# Shaping a minibinder for pyridoxamine 5'-phosphate oxidase

The target is a protein annotated as pyridoxamine 5'-phosphate oxidase, from the Terrabacteria group of bacteria. The site spans several strands and their neighbouring loops and helices, mixing acidic, polar and hydrophobic side chains.

Target sequence: MTAKPPQVRSLAQRRADVQQKLASEQDAWVASADASGAVHLVPLSFAWVGGRVVLATPGSSRTARNLRRTGWVRLALGPTRDVVIVEGTLHEQATNADPRLAEQHAAAVGFDAREEPGYVFFIVTPQRIQAWRTPAELPGRDVMRDGIWLEE

The binder is a helical miniprotein of 93 residues.

Starting sequence: MDVDEALDALLELGERREDPVDFYDRVLDDDEGLSDAARAVRDYFGAAAMQRFFVIARRYQREGENDPEKRRELRAHLEAMVEDEMARVEARR

The predicted pose of the binder on its target:
């Protein structure tokens, strides 16, 4: 007895699935690297706000130092059989600079970063997003390039 | 998992002064700093959820000192987070 092969999702469906996943999930693996190229990989909670990923972390952390230095981040969500990878540029922002953003982040992750000494936000603007569930989806895995959601 | 026992372990852990992101690299990965109850909570929920819980547990200790109403509020907040996460853990199992 063989399982039905999974249907290859259209680009529009994959984009919708990605946005649903970003809106509903709380945690992502966050990859960064120091000046020597040594990789640092930790889980962080995030919020999907206005088409951007909001990360909160102590400004003195290894992750914060790496991200500040490079201005780049790569994130991975979900299981390896339902892959979403987000790459993007970022900027650092004080947690109290935009009260609405801080409230939206708090609603998503369950704590208010403004109440945590030394925390900063990293606001990620996605540049590339890849999504696939099966090998058949690998050739069309890009759903965003150059900061623009792909259409077809 | 007994929610009240989990809450007590998390709130006790909140007395630690480590920054939450470094928590994974220093405290949760190094079992020497965890009670048996805290280890059980970490093993059940995983490191990411522990970090979120730890933030609230630290607030409980920091803001709840000499403020019984704040203590009750933050304990209820953490309880809700723990219960929500238990539902997610059980859905994955």
């Amino acid at each position: 007895m063989t399982a039905k092969p999974p249907q290859v999702r259209s680009l529009a469906q994959r984009r919708a699935d990605v946005q649903q996943k970003l809106a509903s999930e709380q945690d992502a693996w966050v990859a960064s690297a120091d000046a020597s190229g040594a990789v640092h990989l930790v889980p962080l909670s995030f919020a999907w706000v206005g088409g951007r990923v909001v990360l909160a972390t102590p400004g003195s952390s290894r992750t914060a130092r790496n991200l500040r230095r490079t201005g780049w981040v790569r994130l991975a969500l979900g299981p390896t059989r339902d892959v979403v990878i987000v790459e993007g540029t970022l900027h650092e922002q004080a947690t109290n600079a935009d009260p609405r953003l801080a409230e939206q982040h708090a609603a998503a992750v369950g704590f208010d970063a403004r109440e945590e000494p030394g925390y900063v936000f990293f606001i990620v603007t996605p540049q590339r997003i890849q999504a696939w569930r099966t090998p058949a989806e690998l050739p069309g895995r890009d759903v965003m390039r150059d900061g623009i959601w792909l259409e077809e | 998992m007994d929610v009240d026992e989990a809450l007590d372990a998390l709130l006790e852990l909140g007395e630690r002064r480590e920054d939450p992101v470094d928590f994974y690299d220093r405290v949760l990965d190094d079992d020497e700093g965890l009670s048996d109850a805290a280890r059980a909570v970490r093993d059940y929920f995983g490191a990411a959820a522990m970090q979120r819980f730890f933030v609230i547990a630290r607030r409980y200790q920091r803001e709840g000192e000499n403020d019984p109403e704040k203590r009750r509020e933050l304990r209820a907040h953490l309880e809700a987070m723990v219960e929500d996460e238990m539902a997610r853990v059980e859905a994955r199992r």

Nothing here is measured: the structures are predicted, and each effect comes from comparing the scores of modelled interfaces. Every round mutates the working design, meaning the best binder so far, and is judged against it.

## Around the target's Gln26 and Asp27

Problem, round 1. Binder Arg88, on helix 5, hydrogen-bonds to target Gln26. What does R88N do?

Solution. The variant is predicted to bind far worse, and the model cannot place it reliably. Asparagine can form hydrogen bonds, but may lack the reach or positive charge needed here.

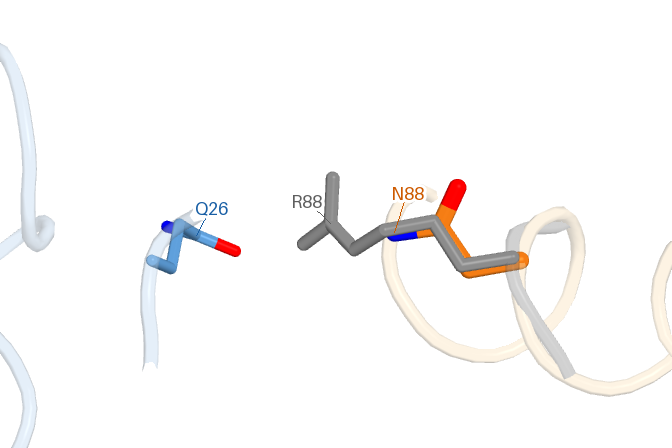
R88N beside target Gln26, overlaid on the earlier pose, with the old side chain gray, the new one orange and the target blue. Throughout, dashed lines are the polar contacts of just the one model drawn; the text counts only contacts that most of the models share.

Problem, round 2. What if the same partner of target Gln26 becomes acidic, through R88E?

Solution. Predicted affinity decreases sharply, and the binding position is uncertain. Glutamate is longer than asparagine, but its negative charge probably suits the region around target Asp27 poorly.

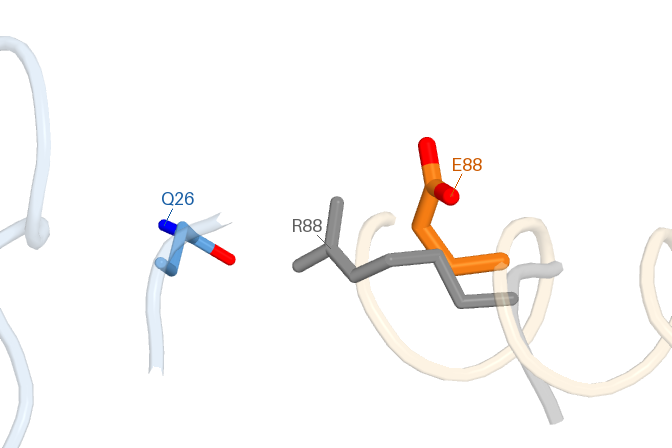
R88E with target Gln26.

Problem, round 3. On helix 4, binder Ala48 rests against target Asp27 and Pro43. Binder Arg52 lies against target Gln26 and Ser45, hydrogen-bonds to both, and forms a salt bridge with Asp27. How does A48L + R52N fare?

Solution. It is far inferior by the score, with no dependable docking. Leucine may crowd a tight spot, and asparagine cannot form the salt bridge, but their effects cannot be separated.

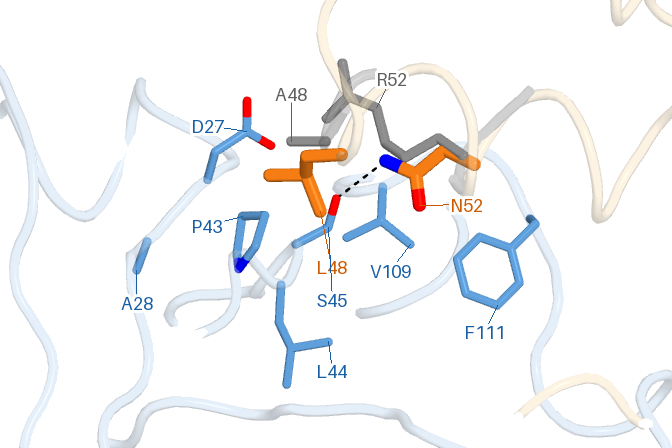
A48L + R52N near target Asp27, Pro43 and Ser45.

Problem, round 4. Can an aromatic ring, introduced by R52W, take over the contacts with target Gln26, Asp27 and Ser45?

Solution. The mutation is predicted to be severely damaging, leaving the complex poorly defined. Tryptophan offers ample surface but no charge to pair with the aspartate, a likely cause.

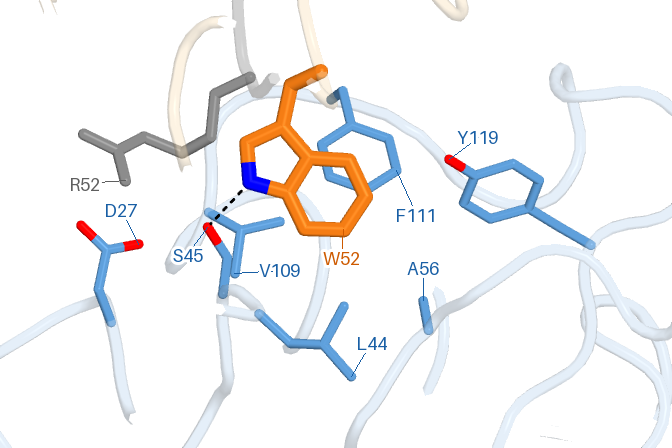
R52W among target Asp27, Ser45, Val109 and Phe111.

## The flanks of the site

Problem, round 5. Binder Arg59, on helix 4, lies against target Glu115. What follows from R59S?

Solution. This is predicted to destabilize the complex greatly, and no trustworthy arrangement emerges. Serine presumably gives up both reach and a positive charge beside target Glu115 and Glu116.

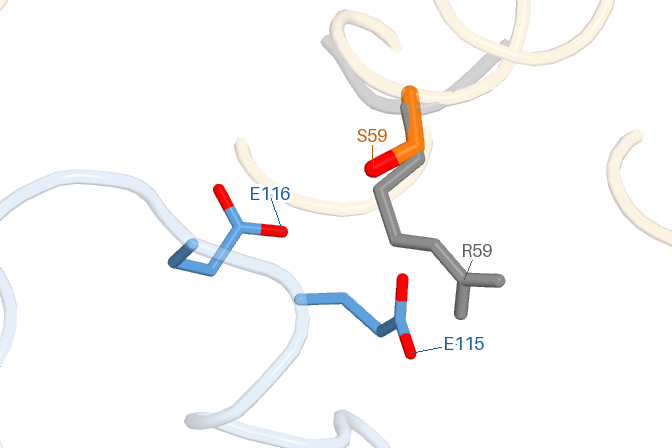
R59S overlaid on the earlier pose, with target Glu115 and Glu116.

Problem, round 6. Binder Asp84, on helix 5, has no persistent contact with the target. Does D84R matter?

Solution. Predicted affinity increases, so D84R joins the working design. Arg84 makes no lasting contact either, and binder Val21 loses touch with target Pro58, so the contacts do not explain the gain. Longer-range attraction to the site's acidic residues is one possibility.

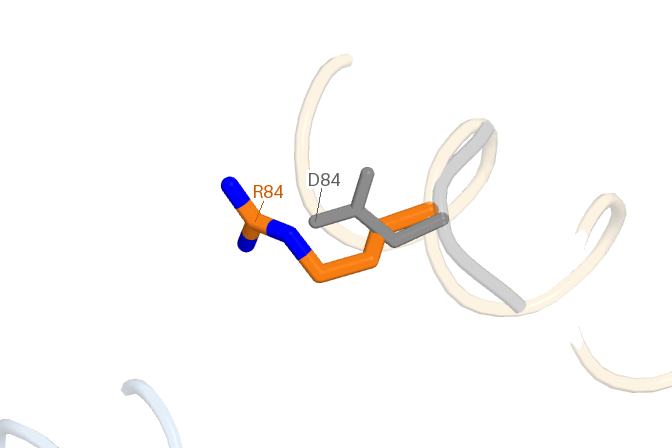
D84R, with no target residue close enough to draw.

Problem, round 7. Binder Val21, on helix 2, now touches target Ser61, while binder Ala47, on helix 4, only grazes target Pro43. What is the effect of V21A + A47P?

Solution. The pair is predicted to be advantageous, and both mutations are kept. Ala21 nestles against target Pro58, Ser60 and Ser61, and Pro47 sits against target Pro43. The smaller alanine may let helix 2 settle closer, while the proline ring adds nonpolar contact. Neither can be credited alone.

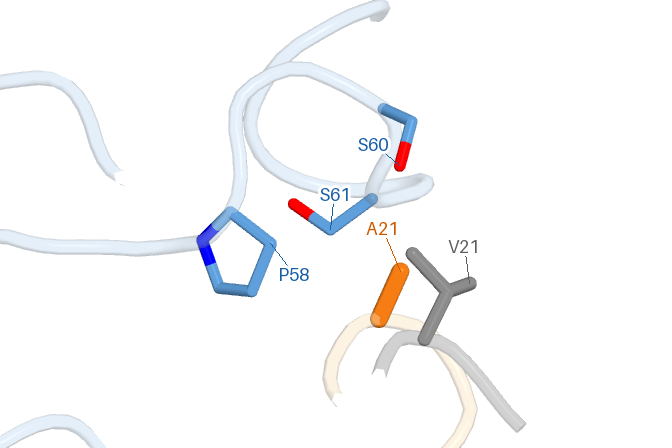
V21A with target Pro58, Ser60 and Ser61.

## Helix 4 and its neighbours

Problem, round 8. Binder Arg52 retains its contacts with target Gln26, Asp27 and Ser45 and now also meets Val109. Binder Val55 leans on target Phe111 and Glu116. How does R52F + V55N compare?

Solution. The variant is predicted to bind much worse, and its placement is unreliable. Phenylalanine removes the salt bridge, while asparagine puts a polar group beside an aromatic ring. Either could contribute.

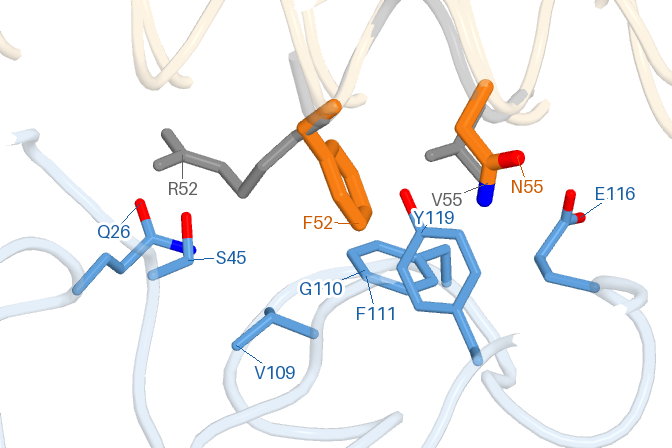
R52F + V55N overlaid on the earlier pose, near target Ser45, Val109, Phe111 and Glu116.

Problem, round 9. The binder's Arg62, on helix 4, hydrogen-bonds to the backbone of target Glu115 and forms a salt bridge with Glu116. What happens with R62L?

Solution. Predicted affinity falls steeply, and the model finds no convincing fit. A leucine side chain can make neither interaction, which probably loosens this end of the helix.

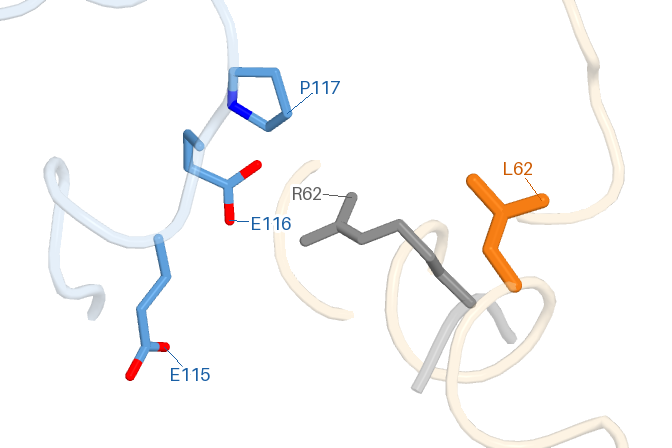
R62L with target Glu115, Glu116 and Pro117.

Problem, round 10. Binder Ile56, on helix 4, presses against target Phe111. What does trimming it with I56A do?

Solution. The result is inferior by the score. Ala56 has no consistent target contact, and binder Arg59 loses its contact with target Glu116. A methyl group seems too short to cover the phenylalanine ring.

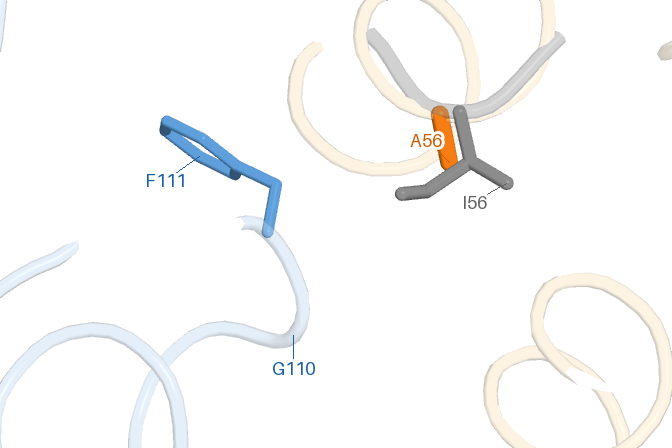
I56A beside target Gly110 and Phe111.

Problem, round 11. Binder Arg52 contacts target Gln26, Asp27, Ser45 and Val109. How does a small polar replacement, R52S, perform?

Solution. It is predicted to destabilize the complex severely, leaving the binder's location in doubt. A hydroxyl can hydrogen-bond, but probably cannot span these partners, and it carries no charge.

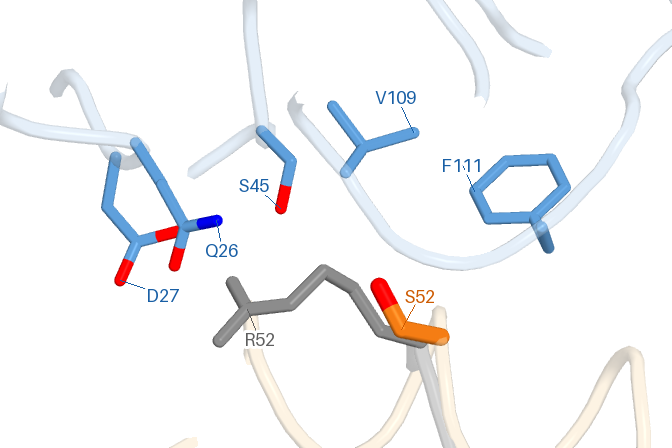
R52S with target Gln26, Asp27, Ser45 and Val109.

Problem, round 12. Binder Ala48 sits against target Asp27 and Pro43. What comes of enlarging it with A48W?

Solution. The change is predicted to be highly damaging. Trp48 still touches Asp27 but loses Pro43, while binder Gln51 gains hydrogen bonds to the backbone of target Ser45 and Ala56. The bulky ring apparently shifts the helix, so new bonds need not signal a better fit.

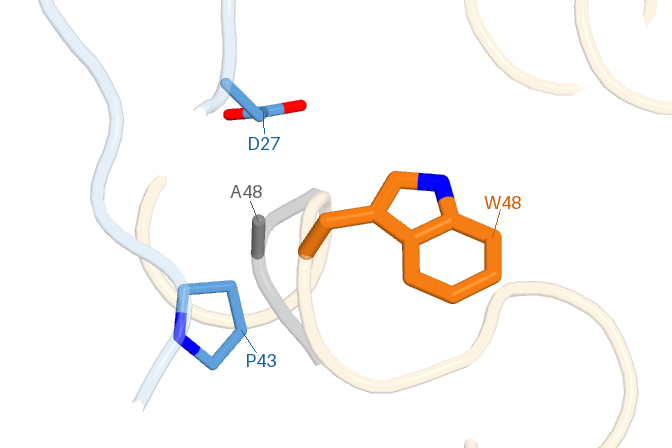
A48W with target Asp27 and Pro43.

Problem, round 13. Binder Arg59 lies along target Glu115 and Glu116, and binder Arg88 touches and hydrogen-bonds to target Gln26. What does R59M + R88Y yield?

Solution. It is predicted to bind far worse, without a credible docked structure. Both replacements are sizeable but neutral, so lost charge is a plausible reason, though each one's share is unknown.

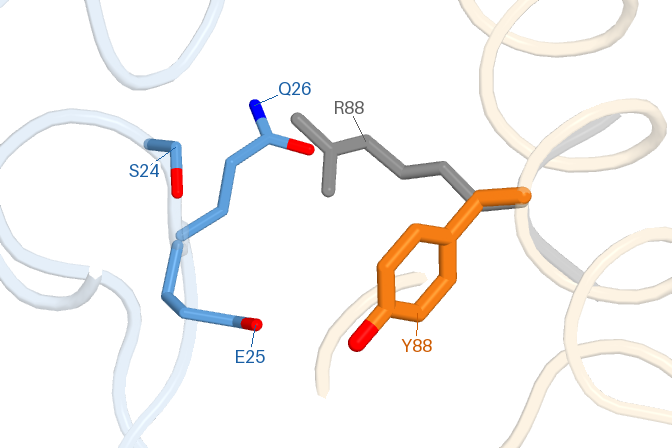
R88Y overlaid on the earlier pose, near target Ser24, Glu25 and Gln26.

Problem, round 14. Binder Ala21 meets target Pro58, Ser60 and Ser61, and binder Ala49, on helix 4, just brushes target Asp27. How does A21F + A49F turn out?

Solution. Predicted affinity decreases greatly, and the partners have no well-defined arrangement. One or both rings may be too large for the space an alanine occupies.

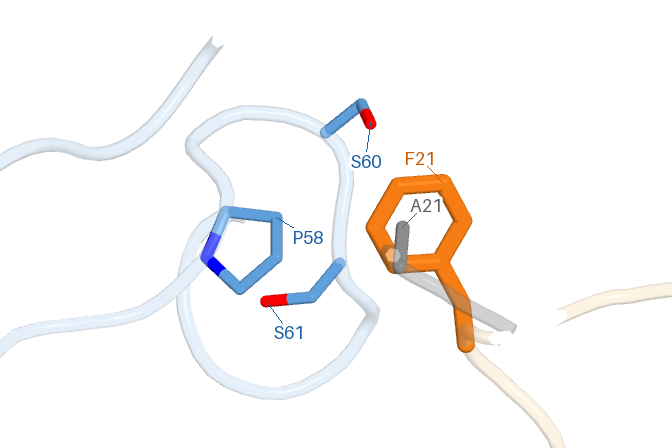
A21F with target Pro58, Ser60 and Ser61.

Problem, round 15. Binder Ile56 touches target Phe111, while binder Glu63, on helix 4, is near the like charge of target Glu115. What is the outcome of I56Y + E63R?

Solution. The pair is far inferior by the score, and its docking is doubtful. Reversing the charge looks helpful on paper, so suspicion falls on tyrosine crowding Phe111, but this round isolates neither mutation.

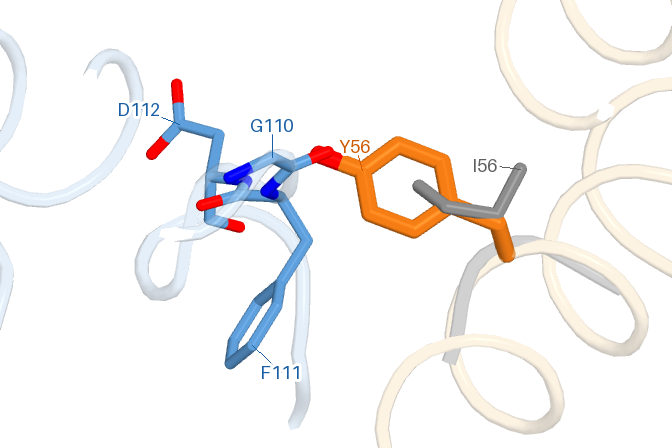
I56Y overlaid on the earlier pose, beside target Gly110, Phe111 and Asp112.

Problem, round 16. Can R52Q, with its fairly long polar side chain, stand in for the arginine at target Gln26, Asp27, Ser45 and Val109?

Solution. It is predicted to bind much worse, again with no secure placement. Aromatic, small and amide replacements all fare badly here, suggesting a need for arginine's combination of reach and charge.

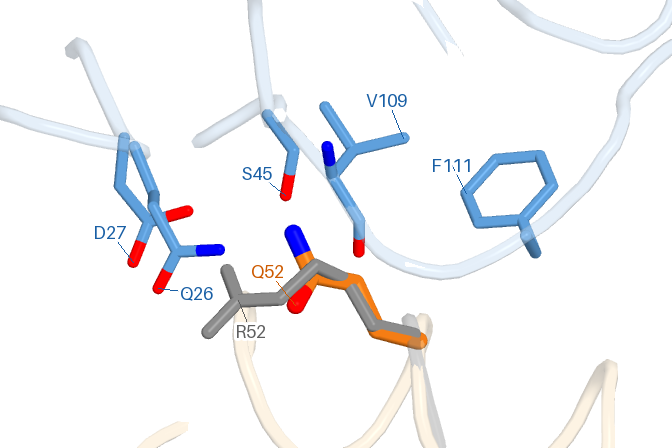
R52Q overlaid on the earlier pose, with target Gln26, Asp27, Ser45 and Val109.

## Helices 2 and 5

Problem, round 17. Binder Tyr24, on helix 2, rests on target Val42 and hydrogen-bonds to the backbone of Pro43. What does Y24Q change?

Solution. It is predicted to stabilize the complex and enters the working design. Gln24 touches target Val42 and Leu44 and hydrogen-bonds to Thr57 and Thr63. Binder Pro20 regains contact with target Tyr119, binder Asp25 bonds to target His40, and binder Gln51 bonds to the Pro43 backbone. Meanwhile, binder Arg52 loses its hydrogen bond to target Gln26, and binder Arg59 its contact with target Glu116. The slimmer amide probably fits this partly polar pocket better, letting neighbours settle.

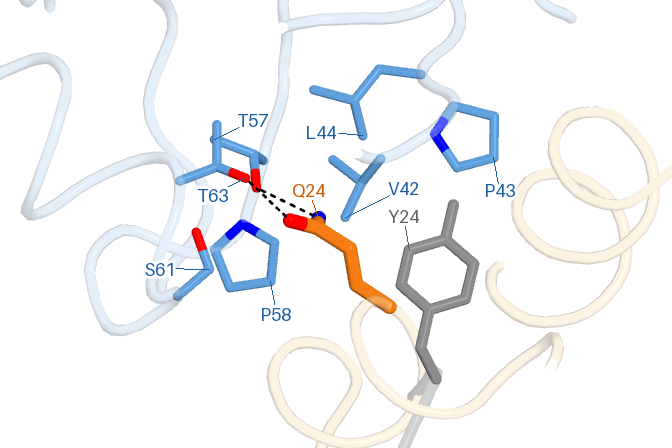
Y24Q among target Val42, Leu44, Thr57 and Thr63.

Problem, round 18. Binder Arg88 still touches and hydrogen-bonds to target Gln26. How does R88K fare?

Solution. The mutation is predicted to be tolerated, scoring about the same, and the working design keeps arginine. Lys88 preserves the hydrogen bond with less surface contact, and binder Glu85 no longer sits near the like charge of target Asp27. Taken with the asparagine and glutamate variants, this suggests that a long, positive side chain is what counts.

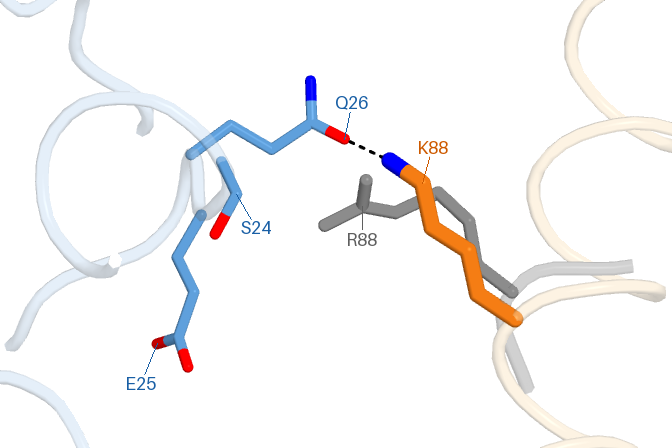
R88K with target Ser24, Glu25 and Gln26.

## The whole interface

The best design carries V21A + Y24Q + A47P + D84R. It is predicted to bind far better than the starting design, and its interface is modelled with confidence.

Final sequence: MDVDEALDALLELGERREDPADFQDRVLDDDEGLSDAARAVRDYFGPAAMQRFFVIARRYQREGENDPEKRRELRAHLEAMVEREMARVEARR

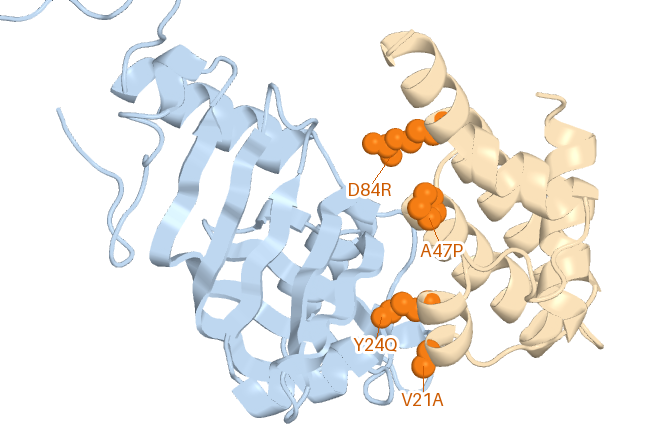
The final complex, with the target pale blue, the binder pale orange and side chains that differ from the start as orange spheres.

The predictions favor long, positive side chains facing the target's acidic and polar groups. Binder position 52 wants arginine for target Asp27 and Ser45. Arginines at binder positions 59 and 62 suit target Glu115 and Glu116, and either arginine or lysine at 88 suits target Gln26. Arginine also outscores aspartate at 84, despite making no steady contact.

Among these charges, the models favor a close fit: isoleucine at binder position 56 against target Phe111, alanine at 48 against target Asp27 and Pro43, and glutamine at 24 reaching target Thr57 and Thr63. Alanine at 21 and proline at 47 are supported as a pair.

The predictions argue against neutral or acidic replacements for the interface arginines, against shrinking position 56 to alanine, and against a bulky ring at 48. Rings at binder positions 21, 49 and 56 also warrant caution, though the evidence there comes only from combined mutations.